Side-chain changes in a minibinder against a DUF1376 domain

A leucine in a loop near the target's N-terminus presents both a greasy side chain and exposed backbone, beside a helical surface of nonpolar residues and glutamates. The target is a DUF1376 domain-containing protein from Gammaproteobacteria, and the binder is a 65-residue helical miniprotein. All complexes here are modelled, and every outcome is computed from them rather than measured.

Target sequence: MSSVSPDALHPLPEPLTPTDCDLSTFAFMPLDVQRLLTSETWVLGSGDERAAAMTLWLASWHQVPAASVPDNDRMLAHLSQCARWDKVKAHVLRGWVKCSDGRLYHPVVAEKALESWVEKLLNAISGATGNARRWGVEVVAADRKLTQ

Starting binder: MDIRDPKVALRELERLVHEARRDGSRRSIRRAERFYRRVLREFAGNREVRRLARHFFRLYLILRQ

A model of the two together, with the target as the first chain:
Amino acid sequence: MSSVSPDALHPLPEPLTPTDCDLSTFAFMPLDVQRLLTSETWVLGSGDERAAAMTLWLASWHQVPAASVPDNDRMLAHLSQCARWDKVKAHVLRGWVKCSDGRLYHPVVAEKALESWVEKLLNAISGATGNARRWGVEVVAADRKLTQ
Amino acid sequence: MDIRDPKVALRELERLVHEARRDGSRRSIRRAERFYRRVLREFAGNREVRRLARHFFRLYLILRQ
């Protein structure tokens, strides 16, 4: 059944990560320890809520676009690996943002995904001459000015 | 700093956005906004860099709330 409704007339934000953001080759997801441990998701979560939340974050890392999951209750239950998804989903989904592609994005995971995506693209530039020109990279002494 | 290197520019934007979100001061927010606009100008001919910069800055706006 279509989920389109008159309330959908409020513009949804654009996807938080690029449509081609594919991190399937990145086995490690960066995690900000203090941000996680002090988050409402963690502090106010039950054991089941914490497990489902973490599992959904991890599952989104290898979705395309990275940091997204389908806005579909059966798929979310599957991806969270939680047998009682209906019990935990209100808490777990609190920080997720629905975007104009119909998918849910977690902004904190999206931030880390963008960081990793930039690294992936720059590594591809180092290994391929054709892609170096897309980034406009030049060899300049000013690279030593990365410090603040 | 040489902002003409897209890796340098995007990593600096990320740093400034992170700082603005943590700090919340007008100075840090203005620095992040000013640098974001600078990246858009410096990479006017590079749509992919501008697309990535826009994603970082939009995440900052969402996350600061």

The binder's third helix lies across that leucine, L16, and the target's P107 to V118 stretch, while its first helix meets the target around E115, E119 and L122. Each mutant is built on the current lead, initially the starting binder, and compared with it. Changes always refer to binder residues.

F43R/L52A alters F43, a second-helix residue without stable target contact, and L52, which rests on target W117 from the third helix. Predicted affinity decreases, and the mutant cannot be placed reliably. Alanine may leave a gap beside the tryptophan, or arginine may disturb the binder's fold.

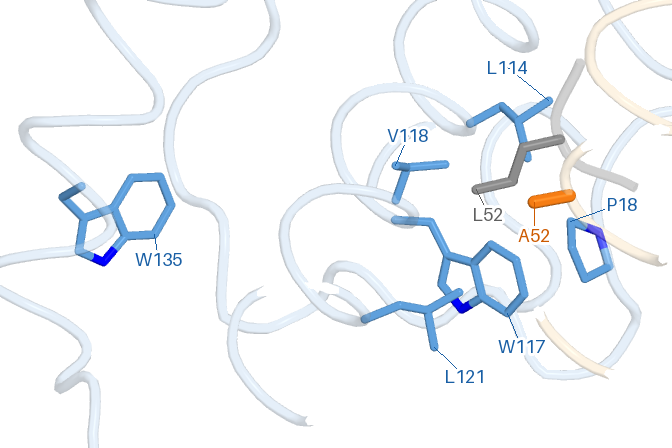
L52A near target W117, V118 and L121, with the old side chain gray, the new one orange and target residues blue. The close-ups each come from a single predicted structure, whose polar contacts are dashed; the text follows the consensus of the predictions, so the two can differ.

F43Y/R54Y changes F43 again, along with third-helix R54, which forms a salt bridge with target E14. The result is a predicted loss with no dependable binding mode. Tyrosine cannot replace the charge pairing, although the added hydroxyl at position 43 could also be responsible.

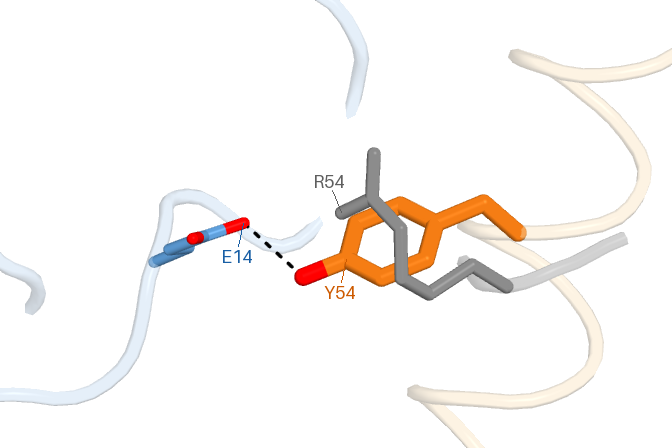
R54Y beside target E14.

R58A removes a third-helix arginine that lies against target E14 and hydrogen bonds to its backbone. Predicted affinity decreases. The docking becomes uncertain, and since this change stands alone, it suggests that the long, basic side chain helps hold the binder against the acidic loop.

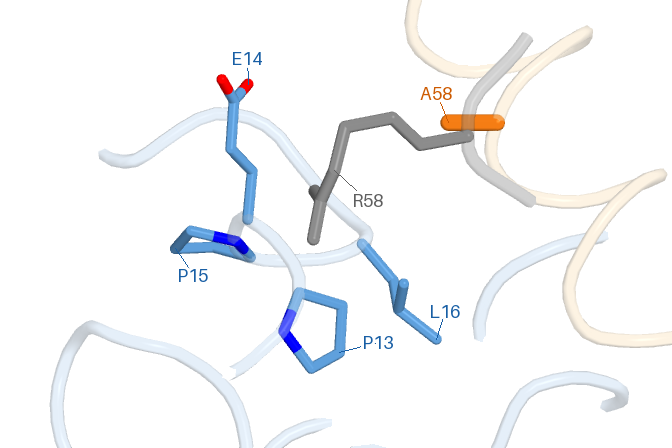
R58A along the target loop from P13 to L16.

K7Q replaces a first-helix lysine that pairs with target E119 and leans on L122. Predicted affinity is essentially unchanged, and the starting binder remains the current lead. Glutamine keeps the L122 contact without the salt bridge, so that charge pair appears dispensable here.

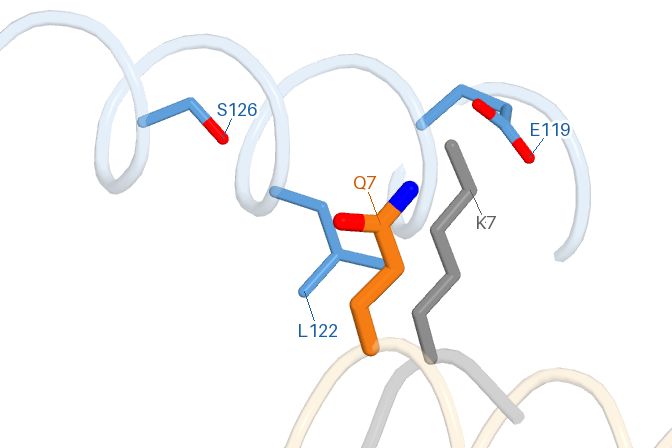
K7Q near target E119, L122 and S126.

V8I/N46D combines first-helix V8, which has no lasting target contact, with loop residue N46, which grazes target W135 and G136. There is no appreciable predicted gain or loss, and neither change is kept. The binder shifts, but neither new residue engages the target, consistent with peripheral positions.

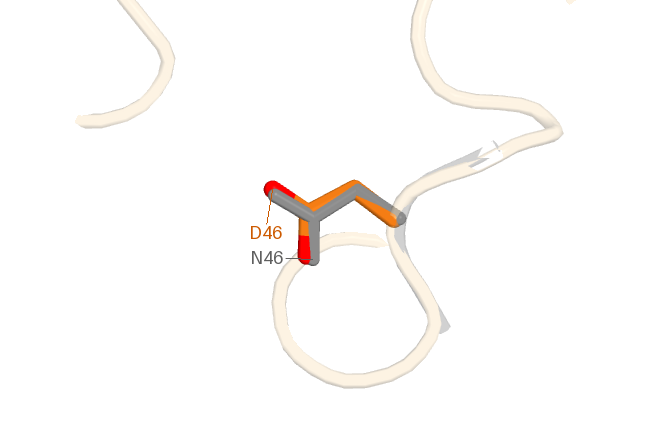
N46D, with the old binder laid onto the new pose and no target residue close enough to draw.

K7R/L59I revisits K7, with its contacts to target E119 and L122, and changes third-helix L59, which nestles among target L16, P107, A110, E111 and L114. Predicted affinity increases, making this the current lead. R7 lies on L122 and hydrogen bonds to its backbone and to target S126, while I59 keeps the leucine's partners except P107. Arginine's reach and extra hydrogen-bond donors plausibly help, but the branched isoleucine may contribute too.

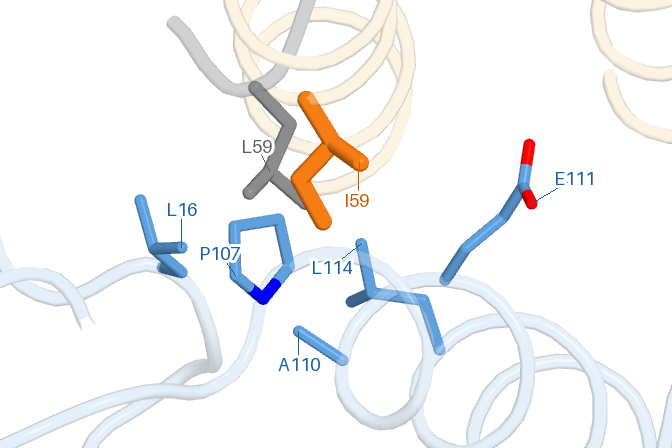
L59I among target L16, P107, A110, E111 and L114.

P6L/N46Q changes first-helix P6, which now only brushes target L122, and N46, now resting on target W135 and V139. A large predicted loss follows, with no trustworthy pose. The contacts offer little explanation, though proline may help shape the start of its helix.

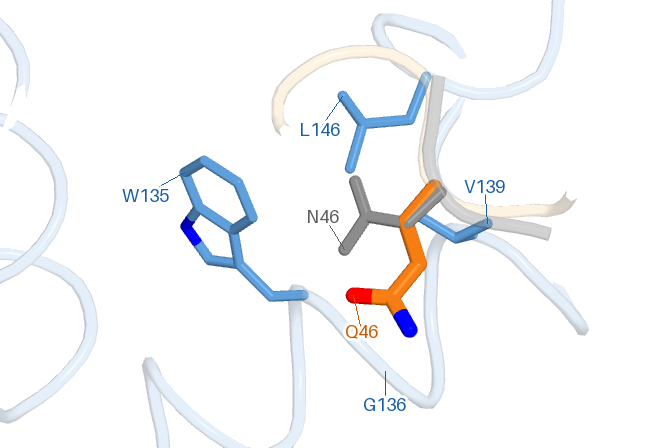
N46Q near target W135, G136 and V139, with the mutant laid onto the earlier design's pose.

R7M/R51V replaces R7, hydrogen bonded to target L122 and S126, and third-helix R51, which covers target P18 and pairs with D20. Predicted affinity decreases, and the binder's placement is unresolved. Neither new side chain can make those polar interactions, a likely cost that cannot be apportioned between them.

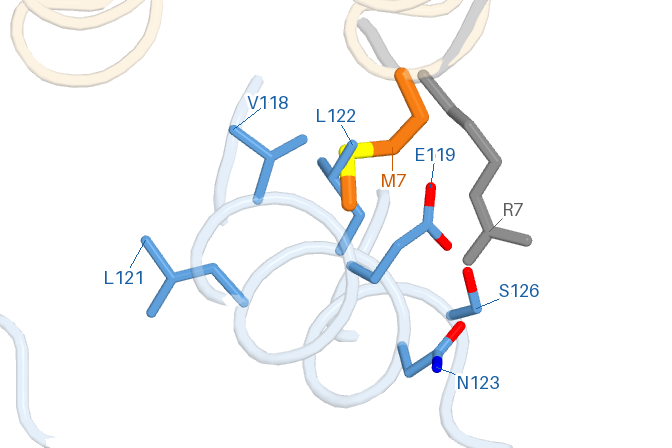
R7M near target E119, L122 and S126, with the mutant laid onto the earlier design's pose.

V49K/L63R acts on both ends of the third helix, where V49 touches target W135 and L63 touches target P107 and E111. Predicted affinity decreases sharply. No convincing complex emerges, perhaps because long, charged residues fit poorly where compact nonpolar ones sat.

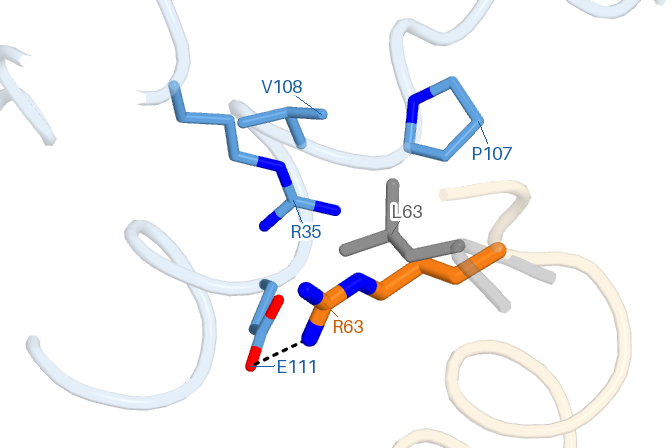
L63R near target R35, P107, V108 and E111.

L10K/E48L changes first-helix L10, which sits on target V118, and third-helix E48, which lies against target W135. The predicted loss is large, and the pose is indeterminate. Placing lysine against a valine probably carries a desolvation cost, but E48L may share the blame.

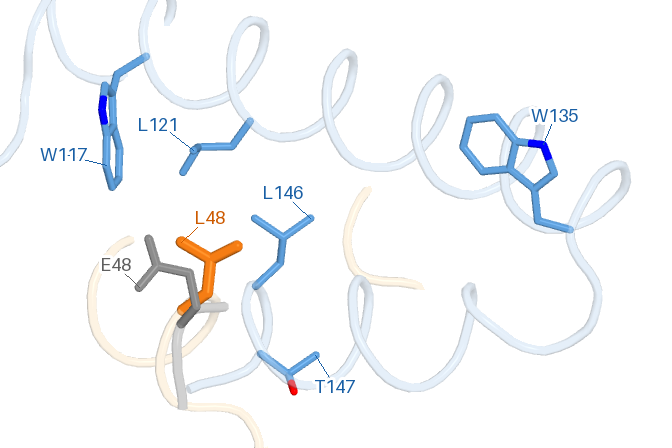
E48L near target W117, L121, W135 and L146.

R47A/F56A trims two third-helix residues: R47, which skims target V139 and L146, and F56, which presses on target L114, E115 and V118. Predicted affinity increases, and both alanines enter the current lead. A47 has no persistent contact and A56 only just reaches L114. Elsewhere, binder P6 settles on target L122, and R58 loses its hydrogen bond to the backbone of target E14. These contacts do not explain the gain, although removing bulk might let the helices seat more comfortably.

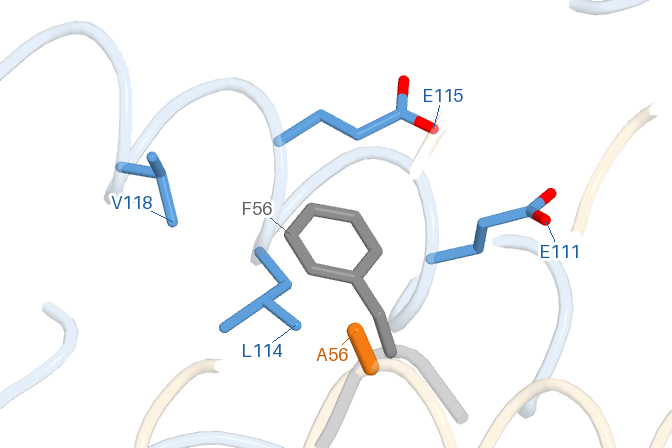
F56A facing target L114, E115 and V118.

R11H changes a first-helix arginine that originally paired with target E119 but has no stable contact in the current lead. It brings a large predicted gain and is carried forward. Histidine both lies against E119 and hydrogen bonds to it, while binder P6 leaves target L122 and binder L52 leaves target W135. The shorter, more rigid side chain probably suits this distance better than a flexible arginine.

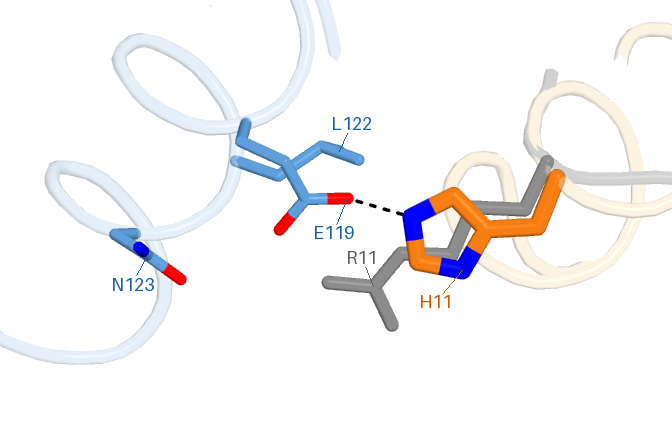
R11H near target E119, L122 and N123.

E48L/R54E replaces E48, now against target L146, and R54, now without a steady partner. Predicted affinity decreases markedly. L48 makes only glancing contact with target L121 and I125, E54 finds no partner, and binder R58 gains a hydrogen bond to the backbone of target P15. The charge reversal may be unfavorable near the acidic loop, but both mutants containing E48L fare badly, so it too is suspect.

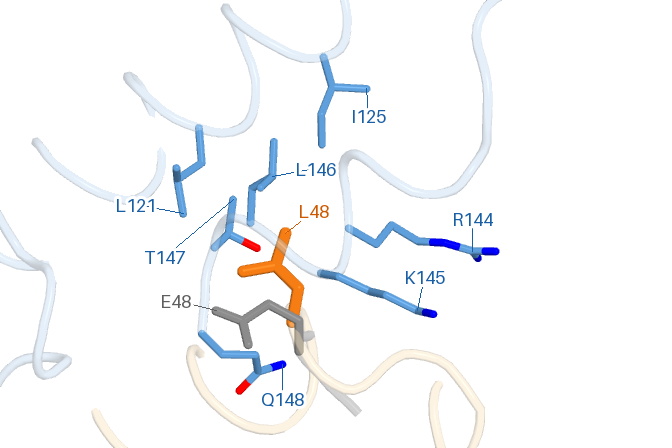
E48L near target L121, I125 and L146.

H55I/L63M changes third-helix H55, which hydrogen bonds to the backbone of target P15 and L16 and fits among L16, T17, P18 and L114, together with L63, which covers target P107, V108 and E111. A large predicted loss results. The binder shifts, I55 meets target P18, L114, W117 and V118, and M63 retains only E111. Binder R58 takes up the backbone hydrogen bonds, but binder L10 and E14 lose their contacts. Histidine's polar ring likely fixes the helix's position in a way isoleucine cannot, though M63 may also matter.

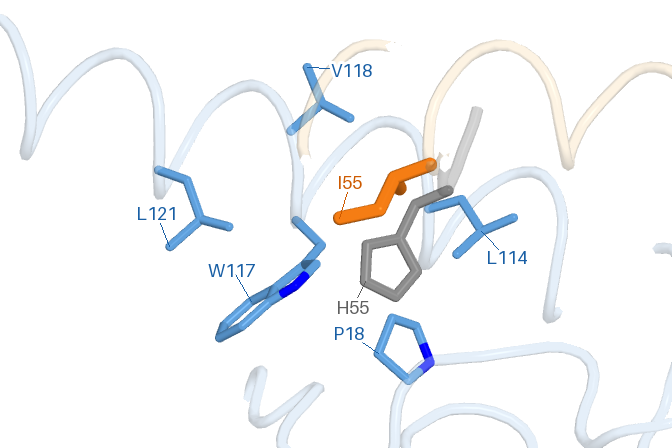
H55I near target P18, L114, W117 and V118, with the old binder laid onto the new pose.

N46A/I62M alters N46, lightly touching target L146 to Q148, and third-helix I62, seated on target L16 and P107. Predicted affinity decreases steeply. A46 grazes target V137, and M62 extends its contacts to target P13 and V97, while binder H55 loses its hydrogen bond to P15. The longer methionine may pry at the loop, although the loss of asparagine could contribute.

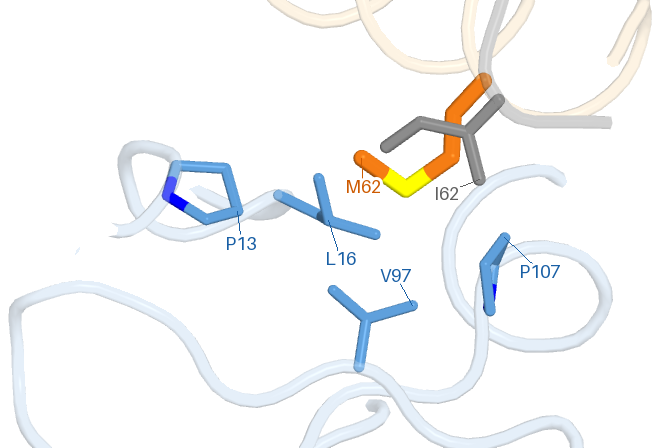
I62M among target P13, L16, V97 and P107.

E14Q/L63Q changes the binder's first-helix E14, which sits against the like-charged target E115, and L63, on target P107, V108 and E111. Predicted affinity holds about level, so the current lead stands. Q14 lightly touches target L114, E115 and V118, and Q63 rests on P107, hydrogen bonding to its backbone and to E111. Binder N46 and L52 gain contact with target W135, and I62 with target P13. Relief of charge repulsion may offset the loss of leucine packing.

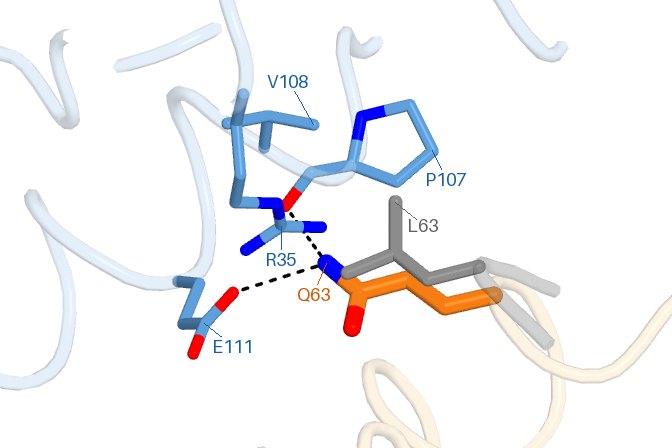
L63Q near target P107, V108 and E111.

N46D/F57Y changes N46, at the fringe of target L146 to Q148, and third-helix F57, which has no consistent target contact. The outcome is a predicted loss. Neither new residue engages the target, leaving the cause unclear. N46D was tolerated in an earlier background, which tentatively points to the tyrosine.

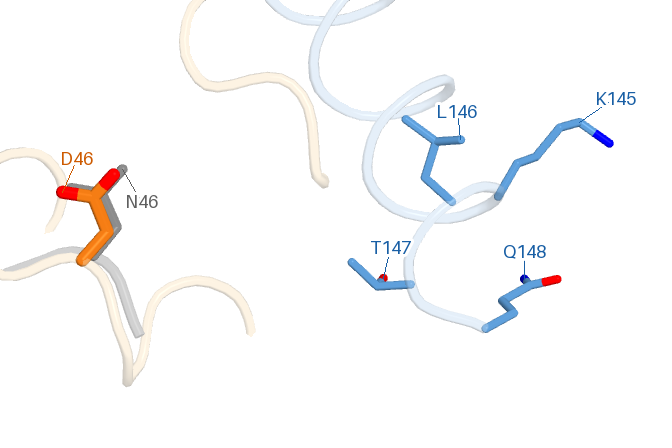
N46D near target K145, L146, T147 and Q148.

L63Q alone replaces the leucine on target P107, V108 and E111 while keeping binder E14. Predicted affinity decreases greatly. Q63 hydrogen bonds to target R35 and the P107 backbone, but the binder shifts, H55 loses its hydrogen bonds to the target loop, and binder E14 no longer packs against target E115. Nonpolar packing here apparently steadies the wider interface, and the comparison implies that E14Q compensated in the double mutant.

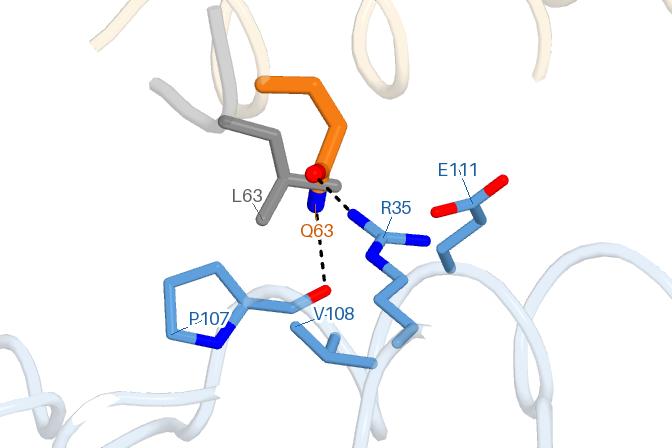
L63Q near target R35, P107, V108 and E111.

The best design overall is K7R/R11H/R47A/F56A/L59I, with a confidently modelled interface and a large predicted gain over the start.

Final binder: MDIRDPRVALHELERLVHEARRDGSRRSIRRAERFYRRVLREFAGNAEVRRLARHAFRIYLILRQ

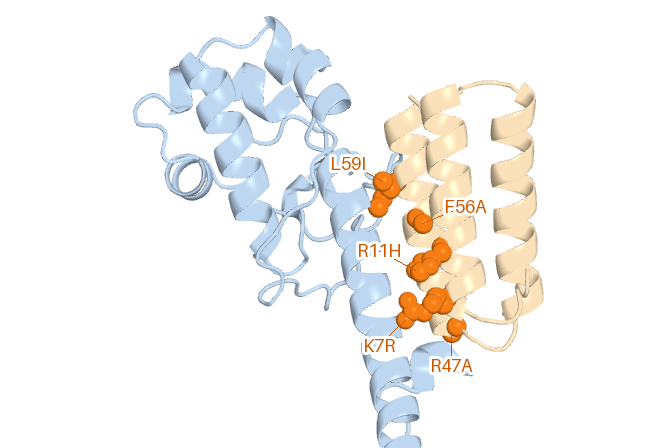
The final complex, with the target pale blue, the binder pale orange and side chains that differ from the start as orange spheres.

Along the target's loop, the predictions favor histidine at binder position 55, hydrogen bonded to the P15 and L16 backbone, and arginine at 58, which in the final design pairs with target E14. They favor aliphatic residues at 59, 62 and 63 over the target's L16, P107 and L114 patch, and leucines at 10 and 52 against target V118. On the first helix, histidine at 11 for target E119 is the clearest improvement, with arginine at 7 reaching target E119, L122 and N123. A small residue at 56 suffices, and neutralizing binder E14 is promising but untested alone.

The predictions disfavor shortening binder R58 or introducing glutamine at 63 by itself. Paired changes also caution against charges at binder positions 10, 49 and 63, leucine at 48, isoleucine at 55 and methionine at 62. Above all, they disfavor new local contacts that come at the price of displacing binder H55 from the target's loop.